The target is a fibronectin type III domain-containing protein from Listeria.

Target sequence: MATTTTKVYDIKFNGNIVTTYQKSGSYKIDNLAPDTNYQIQVRTRTKTVDDTEPANPKITFSGVSEWTAPINVKTQESAVALA

Starting antibody Fv, with each chain numbered sequentially: VH: QVQLVQSGAEVKKPGSSVKVSCKASGGTSNFAAFGWVRQAPGQGLEWVGSVNSIIGIANYARKFQGRVTITADKSSNIAYMELTSLRFEDTAVYYCARPEDDNSIYFFGFGGSESDVWGQGTTVTVSS VL: QSALTQPPSASGSPGQSVTISCTGTYNDIGGLDYVSWYQQHAGKVPKLMIFEASKRPSGVPDRFSGSKSGNTASLTVSGLQAEDEADYYCSSEGNDDDEEVFGGGTKLTVL

All structures and changes in binding described here are computed, not measured.

## Design 1

How does the starting antibody fare with heavy-chain G26E/F108I and light-chain Y34D?

Prediction: It ranks worse. Heavy-chain Phe108, in CDR-H3, originally lies against target Tyr9, Gln22, Ser24, Gly25 and Tyr27, while the other two positions make no steady contact. Isoleucine may cover this patch less well, but the new complex cannot be modelled reliably. The start remains the incumbent, the best design so far.

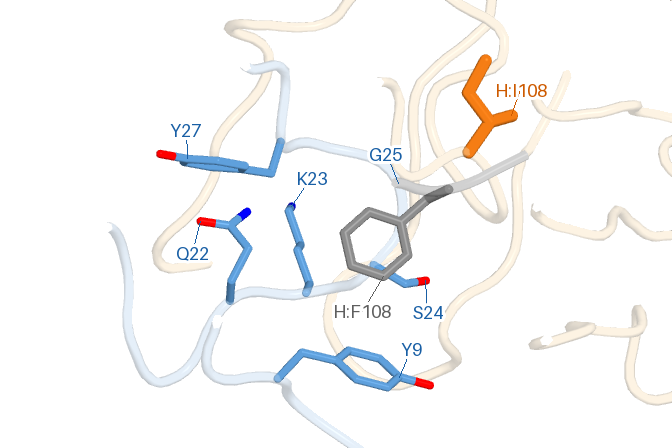
Heavy-chain F108I near target Tyr9, Gln22 and Tyr27, with the old side chain gray, the new one orange and target residues blue. The close-ups each come from a single predicted structure, whose polar contacts are dashed; the discussion ignores those that don't recur across predictions.

## Design 2

What follows from heavy-chain N103I/F108Y with light-chain Y26V?

Prediction: This is a poorer predicted binder, with an uncertain placement on the target. In the incumbent, heavy-chain Asn103 forms backbone hydrogen bonds with target Asn31 and Leu32, and light-chain Tyr26 has no steady contact. Tyrosine preserves the ring at heavy-chain 108, though its hydroxyl may fit badly. No one edit can be blamed, and none is kept.

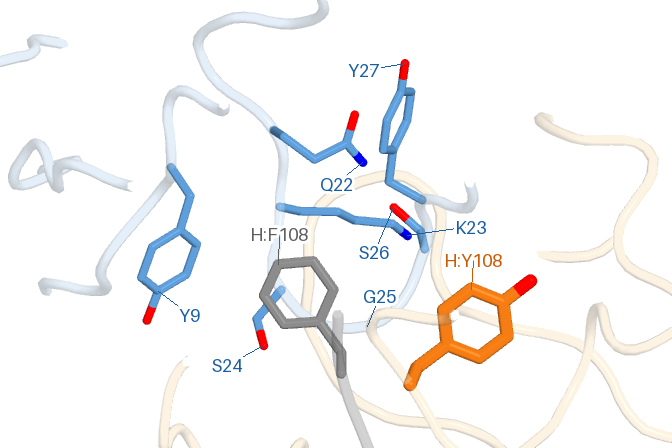
Heavy-chain F108Y beside target Tyr9, Gln22, Ser24 and Tyr27.

## Design 3

What does heavy-chain F31Y do alone?

Prediction: The ranking is essentially unchanged. Phe31 in CDR-H1 rests on target Val73, whereas tyrosine makes no steady contact, suggesting that this hydrophobic touch contributes little. The incumbent stays.

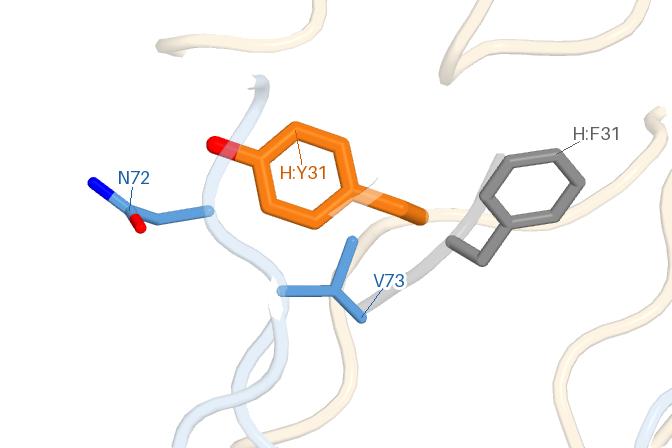
Heavy-chain F31Y near target Asn72 and Val73.

## Design 4

How does heavy-chain I54L/E100Q with light-chain E93D compare?

Prediction: It is a better predicted binder and becomes the incumbent. Light-chain Glu93 only grazes target Ser24, but the shorter aspartate hydrogen-bonds to target Ser26. Heavy-chain Leu54 keeps the contact with target Ile71, and position 100 still has no steady partner. Elsewhere, light-chain Glu52 gains a salt bridge to target Lys28, while heavy-chain Asn30 loses its bond to the target Lys74 backbone. The new polar contacts may explain the gain, though no edit is isolated.

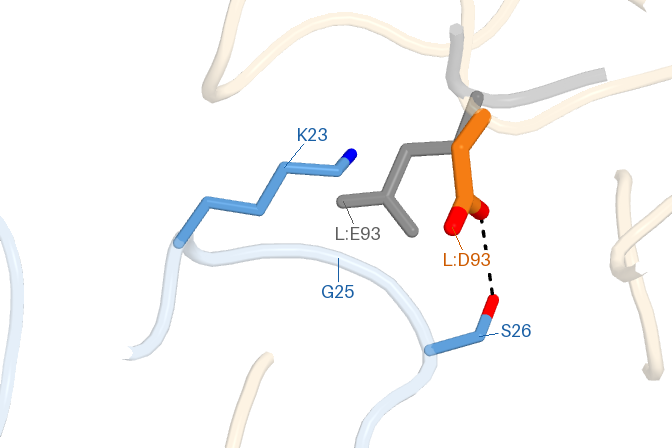
Light-chain E93D near target Lys23, Gly25 and Ser26, with the old binder laid onto the new pose.

## Design 5

What is the effect of heavy-chain I55F/D102S/S104Y?

Prediction: Together the edits are expected to hurt. In CDR-H2, Phe55 extends isoleucine's contact with target Val42 to Ile40, Gln41, Thr68 and Ile71. Tyr104 adds target Lys28 to serine's contact with Asp30, and position 102 stays marginal. However, heavy-chain Leu54 trades target Ile71 for Val73, which heavy-chain Ile105 loses. The larger side chains may displace their neighbours, but the cause is unclear. All are dropped.

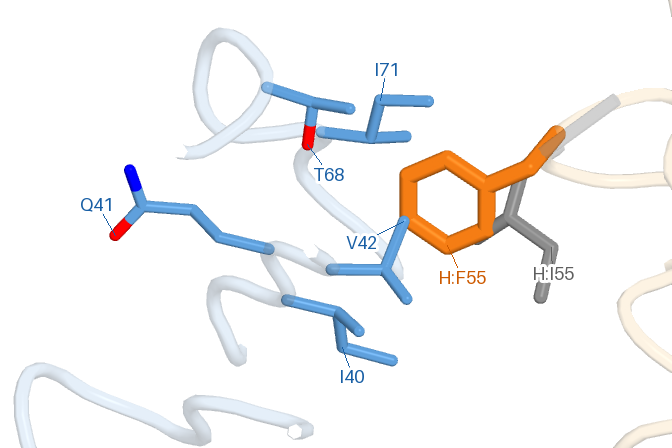
Heavy-chain I55F among target Ile40, Gln41, Val42, Thr68 and Ile71.

## Design 6

Where does heavy-chain I57L/N103H/F107D rank?

Prediction: It ranks far worse, yields no dependable structure and is discarded. In the incumbent, heavy-chain Ile57 touches target Tyr9, Asn103 bonds to the target backbone, and Phe107 nestles among target Ile11, Tyr27, Ile29 and Ile40. Putting a charge into that hydrophobic patch is the likeliest problem, since aspartate would shed water without finding a partner.

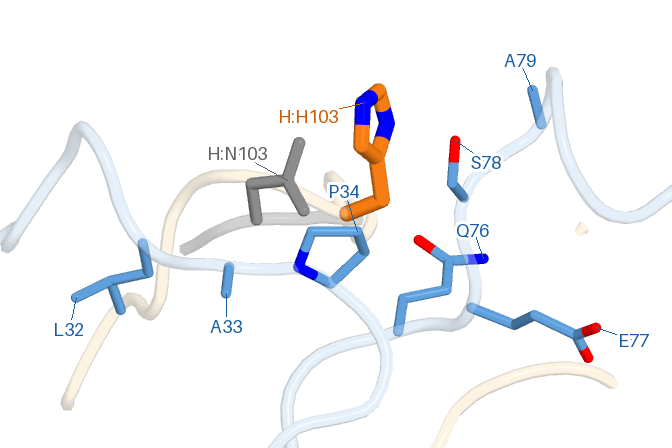
Heavy-chain N103H near target Leu32, Pro34 and Gln76.

## Design 7

What happens with heavy-chain L54I/I55G/N103H?

Prediction: The result is a poorer predicted binder, so the incumbent stands. His103 retains the backbone bonds to target Asn31 and Leu32 and adds one to the Gln76 backbone, so histidine alone probably does not explain design 6. Ile54 reaches target Ile40 and Val73 as well as Ile71. Gly55, lacking a side chain, gives up target Val42, a loss that may outweigh these additions.

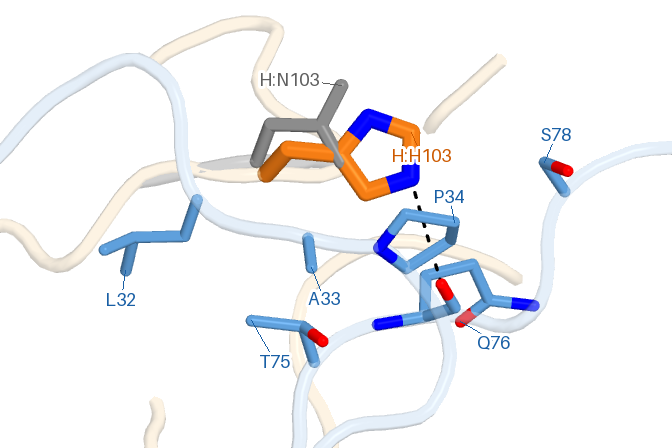
Heavy-chain N103H beside target Leu32, Pro34, Gln76 and Ser78.

## Design 8

How does heavy-chain I105M fare by itself?

Prediction: It is expected to hurt and is not kept. Ile105 sits against target Leu32 and Val73, with a backbone hydrogen bond to Ile29. Methionine preserves all this and also reaches target Phe13, Tyr38 and Ile40, so the contacts do not explain the decline. Possibly the pocket prefers a stiff, branched side chain to a flexible one.

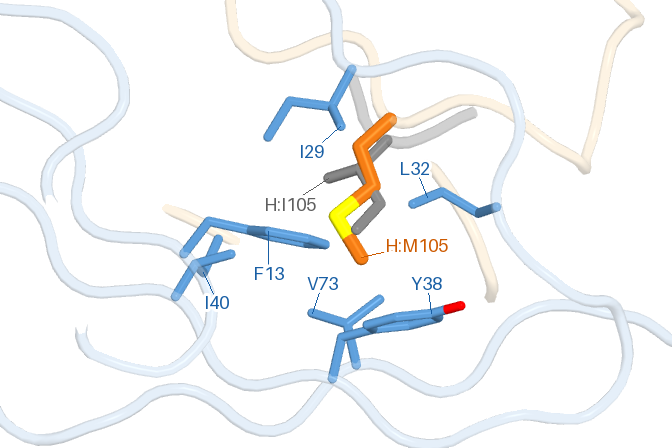
Heavy-chain I105M among target Phe13, Leu32, Tyr38, Ile40 and Val73.

## Design 9

What comes of heavy-chain G27Q/D102P with light-chain Y34L?

Prediction: The design ranks about level with the incumbent, which stays. Heavy-chain Pro102 settles against target Gln76 and Ser78, where aspartate made only glancing contact, and heavy-chain Gln27 brushes target Gln76 and Glu77. Light-chain Leu34 loses tyrosine's contact with target Ser26. These changes may cancel, or each may matter little.

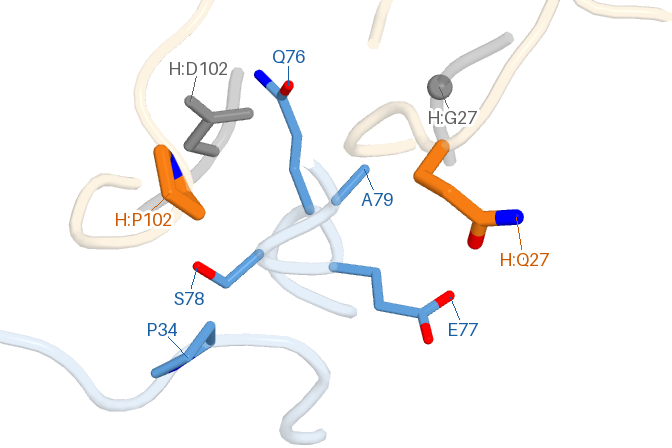
Heavy-chain D102P/G27Q near target Gln76, Glu77 and Ser78.

## Design 10

What does heavy-chain E114P change?

Prediction: It is expected to make little difference, and the incumbent is retained. Proline removes Glu114's salt bridge to target Lys28. New contacts may compensate, including a backbone bond between heavy-chain Gly112 and target Gly25. Light-chain Glu52 also pairs with that lysine, perhaps making this bridge dispensable.

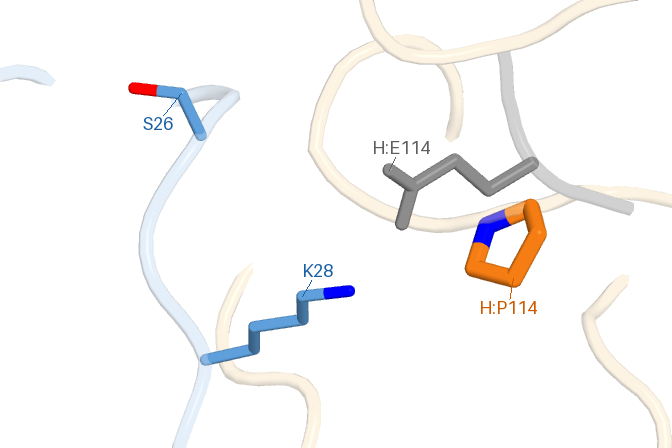
Heavy-chain E114P near target Ser26 and Lys28.

## Design 11

How does heavy-chain F107I compare?

Prediction: It ranks better and is the new incumbent. Isoleucine keeps the backbone bond to target Tyr27 and the contacts with Tyr27 and Ile40, but gives up Ile11 and Ile29. Meanwhile, heavy-chain Val2 and Asp101 engage target Gln76, and heavy-chain Leu54 gains target Val73. A smaller hydrophobe may let the antibody seat more comfortably, and branched isoleucine also suits an extended, strand-like backbone.

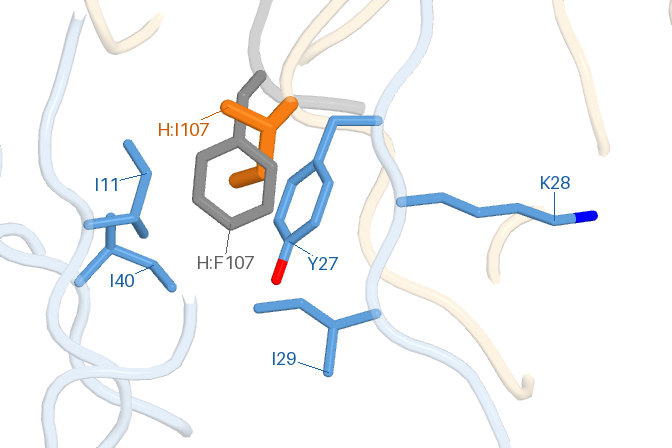
Heavy-chain F107I among target Ile11, Tyr27, Ile29 and Ile40.

## Design 12

What results from heavy-chain S29G/F108D with light-chain D93G?

Prediction: This is a far poorer predicted binder, with no trustworthy pose, and it is set aside. The glycines remove side chains that touch target Gln76 (from heavy-chain 29) and Ser26 (from light-chain 93). Aspartate replaces the heavy-chain ring lying on target Tyr9 and Gln22, plausibly the costliest change, though it is not tested alone.

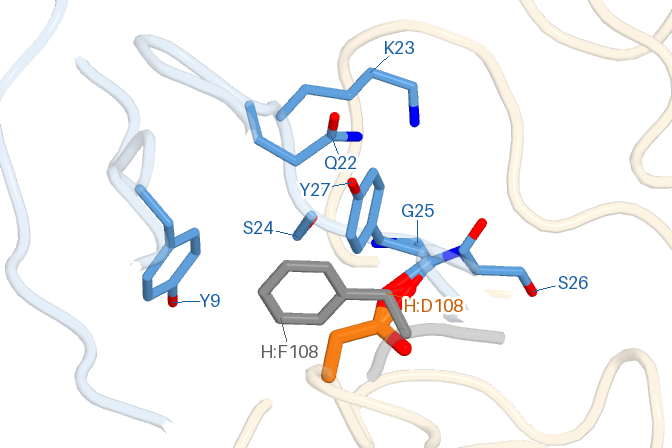
Heavy-chain F108D near target Tyr9, Gln22, Ser24 and Tyr27.

## Design 13

How do heavy-chain D101I/I107N and light-chain D96I fare?

Prediction: They are expected to hurt greatly, and the incumbent holds. The new binding geometry is unresolved. Beforehand, heavy-chain Asp101 bonds through its backbone to target Gln76, light-chain Asp96 skims target Lys23, and heavy-chain Ile107 meets target Tyr27 and Ile40. Asparagine is uncharged, so this result and design 6 together suggest that position 107 disfavors polarity generally.

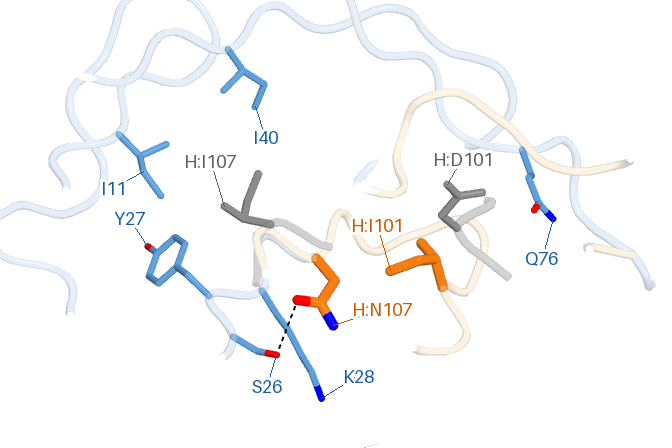
Heavy-chain I107N/D101I with target Ile11, Tyr27, Ile40 and Gln76.

## Design 14

Where does heavy-chain F108E with light-chain E52G/D93K stand?

Prediction: It ranks far worse, cannot be positioned with confidence and is dropped. Heavy-chain 108 exchanges its ring for a charge, light-chain 52 loses the carboxylate that pairs with target Lys28, and light-chain 93 reverses charge beside target Ser26. Any of these could contribute.

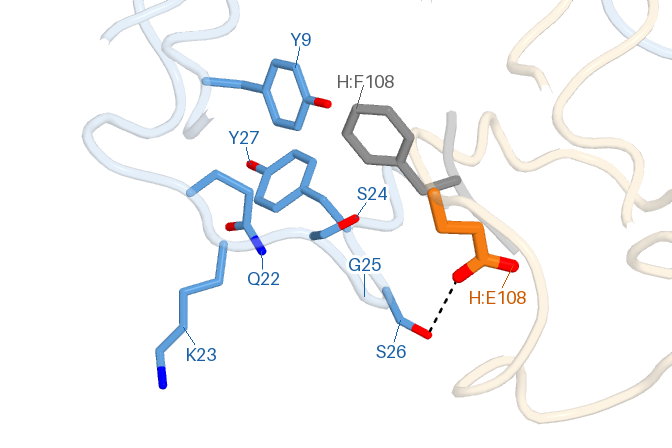
Heavy-chain F108E near target Tyr9, Gln22, Ser24 and Tyr27.

## Design 15

What is the outcome of heavy-chain I55V/D102G with light-chain Y34T?

Prediction: The combination ranks worse and is not adopted. Heavy-chain Val55 scarcely reaches target Val42, and light-chain Thr34 similarly recedes from target Ser26. Heavy-chain Gly102 exchanges contacts with target Gln76 and Ser78 for a backbone bond to Gln76, while heavy-chain Asp101 loses its own. As in design 7, shrinking position 55 may leave hydrophobic surface uncovered.

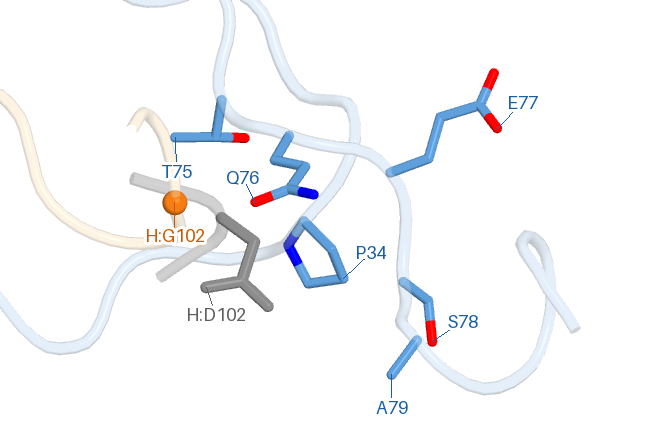
Heavy-chain D102G near target Gln76, Glu77 and Ser78.

## Design 16

What does light-chain D98A do alone?

Prediction: It makes a poorer predicted binder, so aspartate stays. Asp98 in CDR-L3 hydrogen-bonds to target Ser24 and the Gly25 backbone, whereas alanine merely touches Ser24. This polar loop appears to favor a side chain that can accept hydrogen bonds.

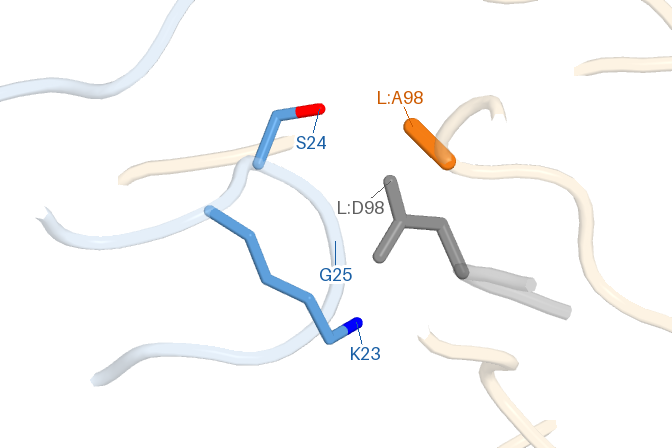
Light-chain D98A beside target Lys23, Ser24 and Gly25.

## Design 17

How does heavy-chain F31N/I55F with light-chain G94T compare?

Prediction: The edits are expected to help, and this becomes the incumbent. Heavy-chain Phe55 spans target Ile40, Val42 and Ile71, where isoleucine met only Val42. Light-chain Thr94 adds a backbone hydrogen bond with target Lys23, and heavy-chain Asn31 gives up only a faint contact with target Gln76. Nearby, heavy-chain Ile105 gains target Ile40, while heavy-chain Ile107 trades it for Ile11. Phe55 also appears in the poorer design 5, so any benefit from it may depend on the accompanying residues.

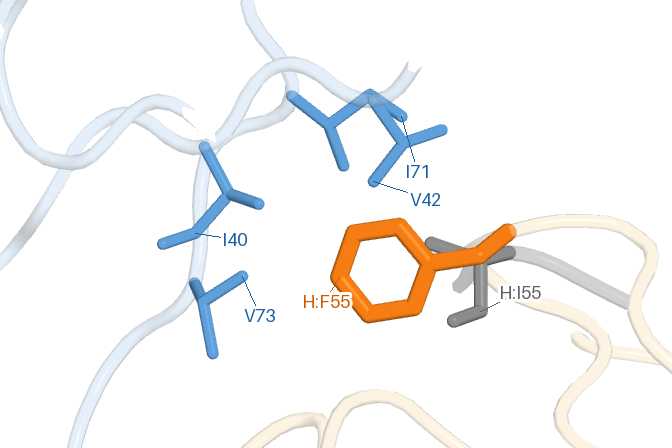
Heavy-chain I55F against target Ile40, Val42, Ile71 and Val73.

## The resulting antibody

Design 17 is the best overall, a far better predicted binder than the start, with a confidently modelled interface. It carries heavy-chain F31N/I54L/I55F/E100Q/F107I and light-chain E93D/G94T.

Final sequence: VH: QVQLVQSGAEVKKPGSSVKVSCKASGGTSNNAAFGWVRQAPGQGLEWVGSVNSLFGIANYARKFQGRVTITADKSSNIAYMELTSLRFEDTAVYYCARPQDDNSIYIFGFGGSESDVWGQGTTVTVSS VL: QSALTQPPSASGSPGQSVTISCTGTYNDIGGLDYVSWYQQHAGKVPKLMIFEASKRPSGVPDRFSGSKSGNTASLTVSGLQAEDEADYYCSSDTNDDDEEVFGGGTKLTVL

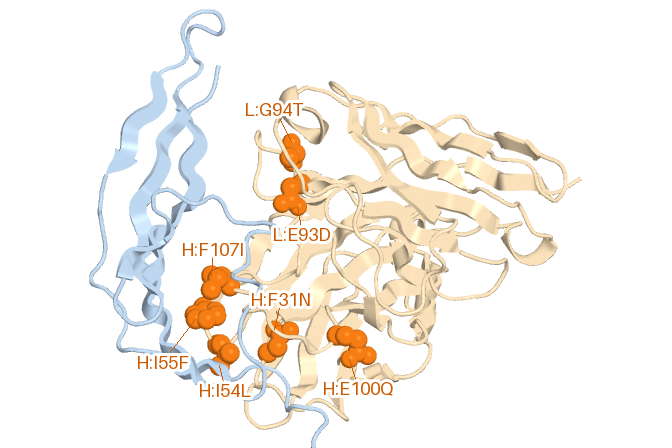
The whole final complex, with the target pale blue, the binder pale orange and side chains that differ from the start as orange spheres.

## What the target wants

The predictions favor a CDR-H3 that hydrogen-bonds to the target backbone at Ile29 and Leu32 and presents hydrophobic side chains. Single edits support isoleucine over methionine at heavy-chain 105, facing target Phe13, Leu32, Tyr38, Ile40 and Val73, and isoleucine over phenylalanine at heavy-chain 107, facing target Ile11 and Tyr27. Evidence from combined edits favors phenylalanine at heavy-chain 108, against target Tyr9 and Tyr27, and a sizeable hydrophobe at heavy-chain 55, over target Val42.

The target loop from Lys23 to Ser26 appears to prefer short polar partners, notably aspartates at light-chain 93 and 98, although Asp98's hydrogen bonds are absent from the final model. Target Lys28 pairs with two glutamates, of which heavy-chain Glu114 seems replaceable. Heavy-chain 31 also looks tolerant.

The predictions argue against polar or charged residues at heavy-chain 107, replacing heavy-chain Phe108, shrinking heavy-chain 55 and stripping the carboxylate from light-chain 98. They favor side chains that fit their patch, even when a bulkier one would touch more of the target.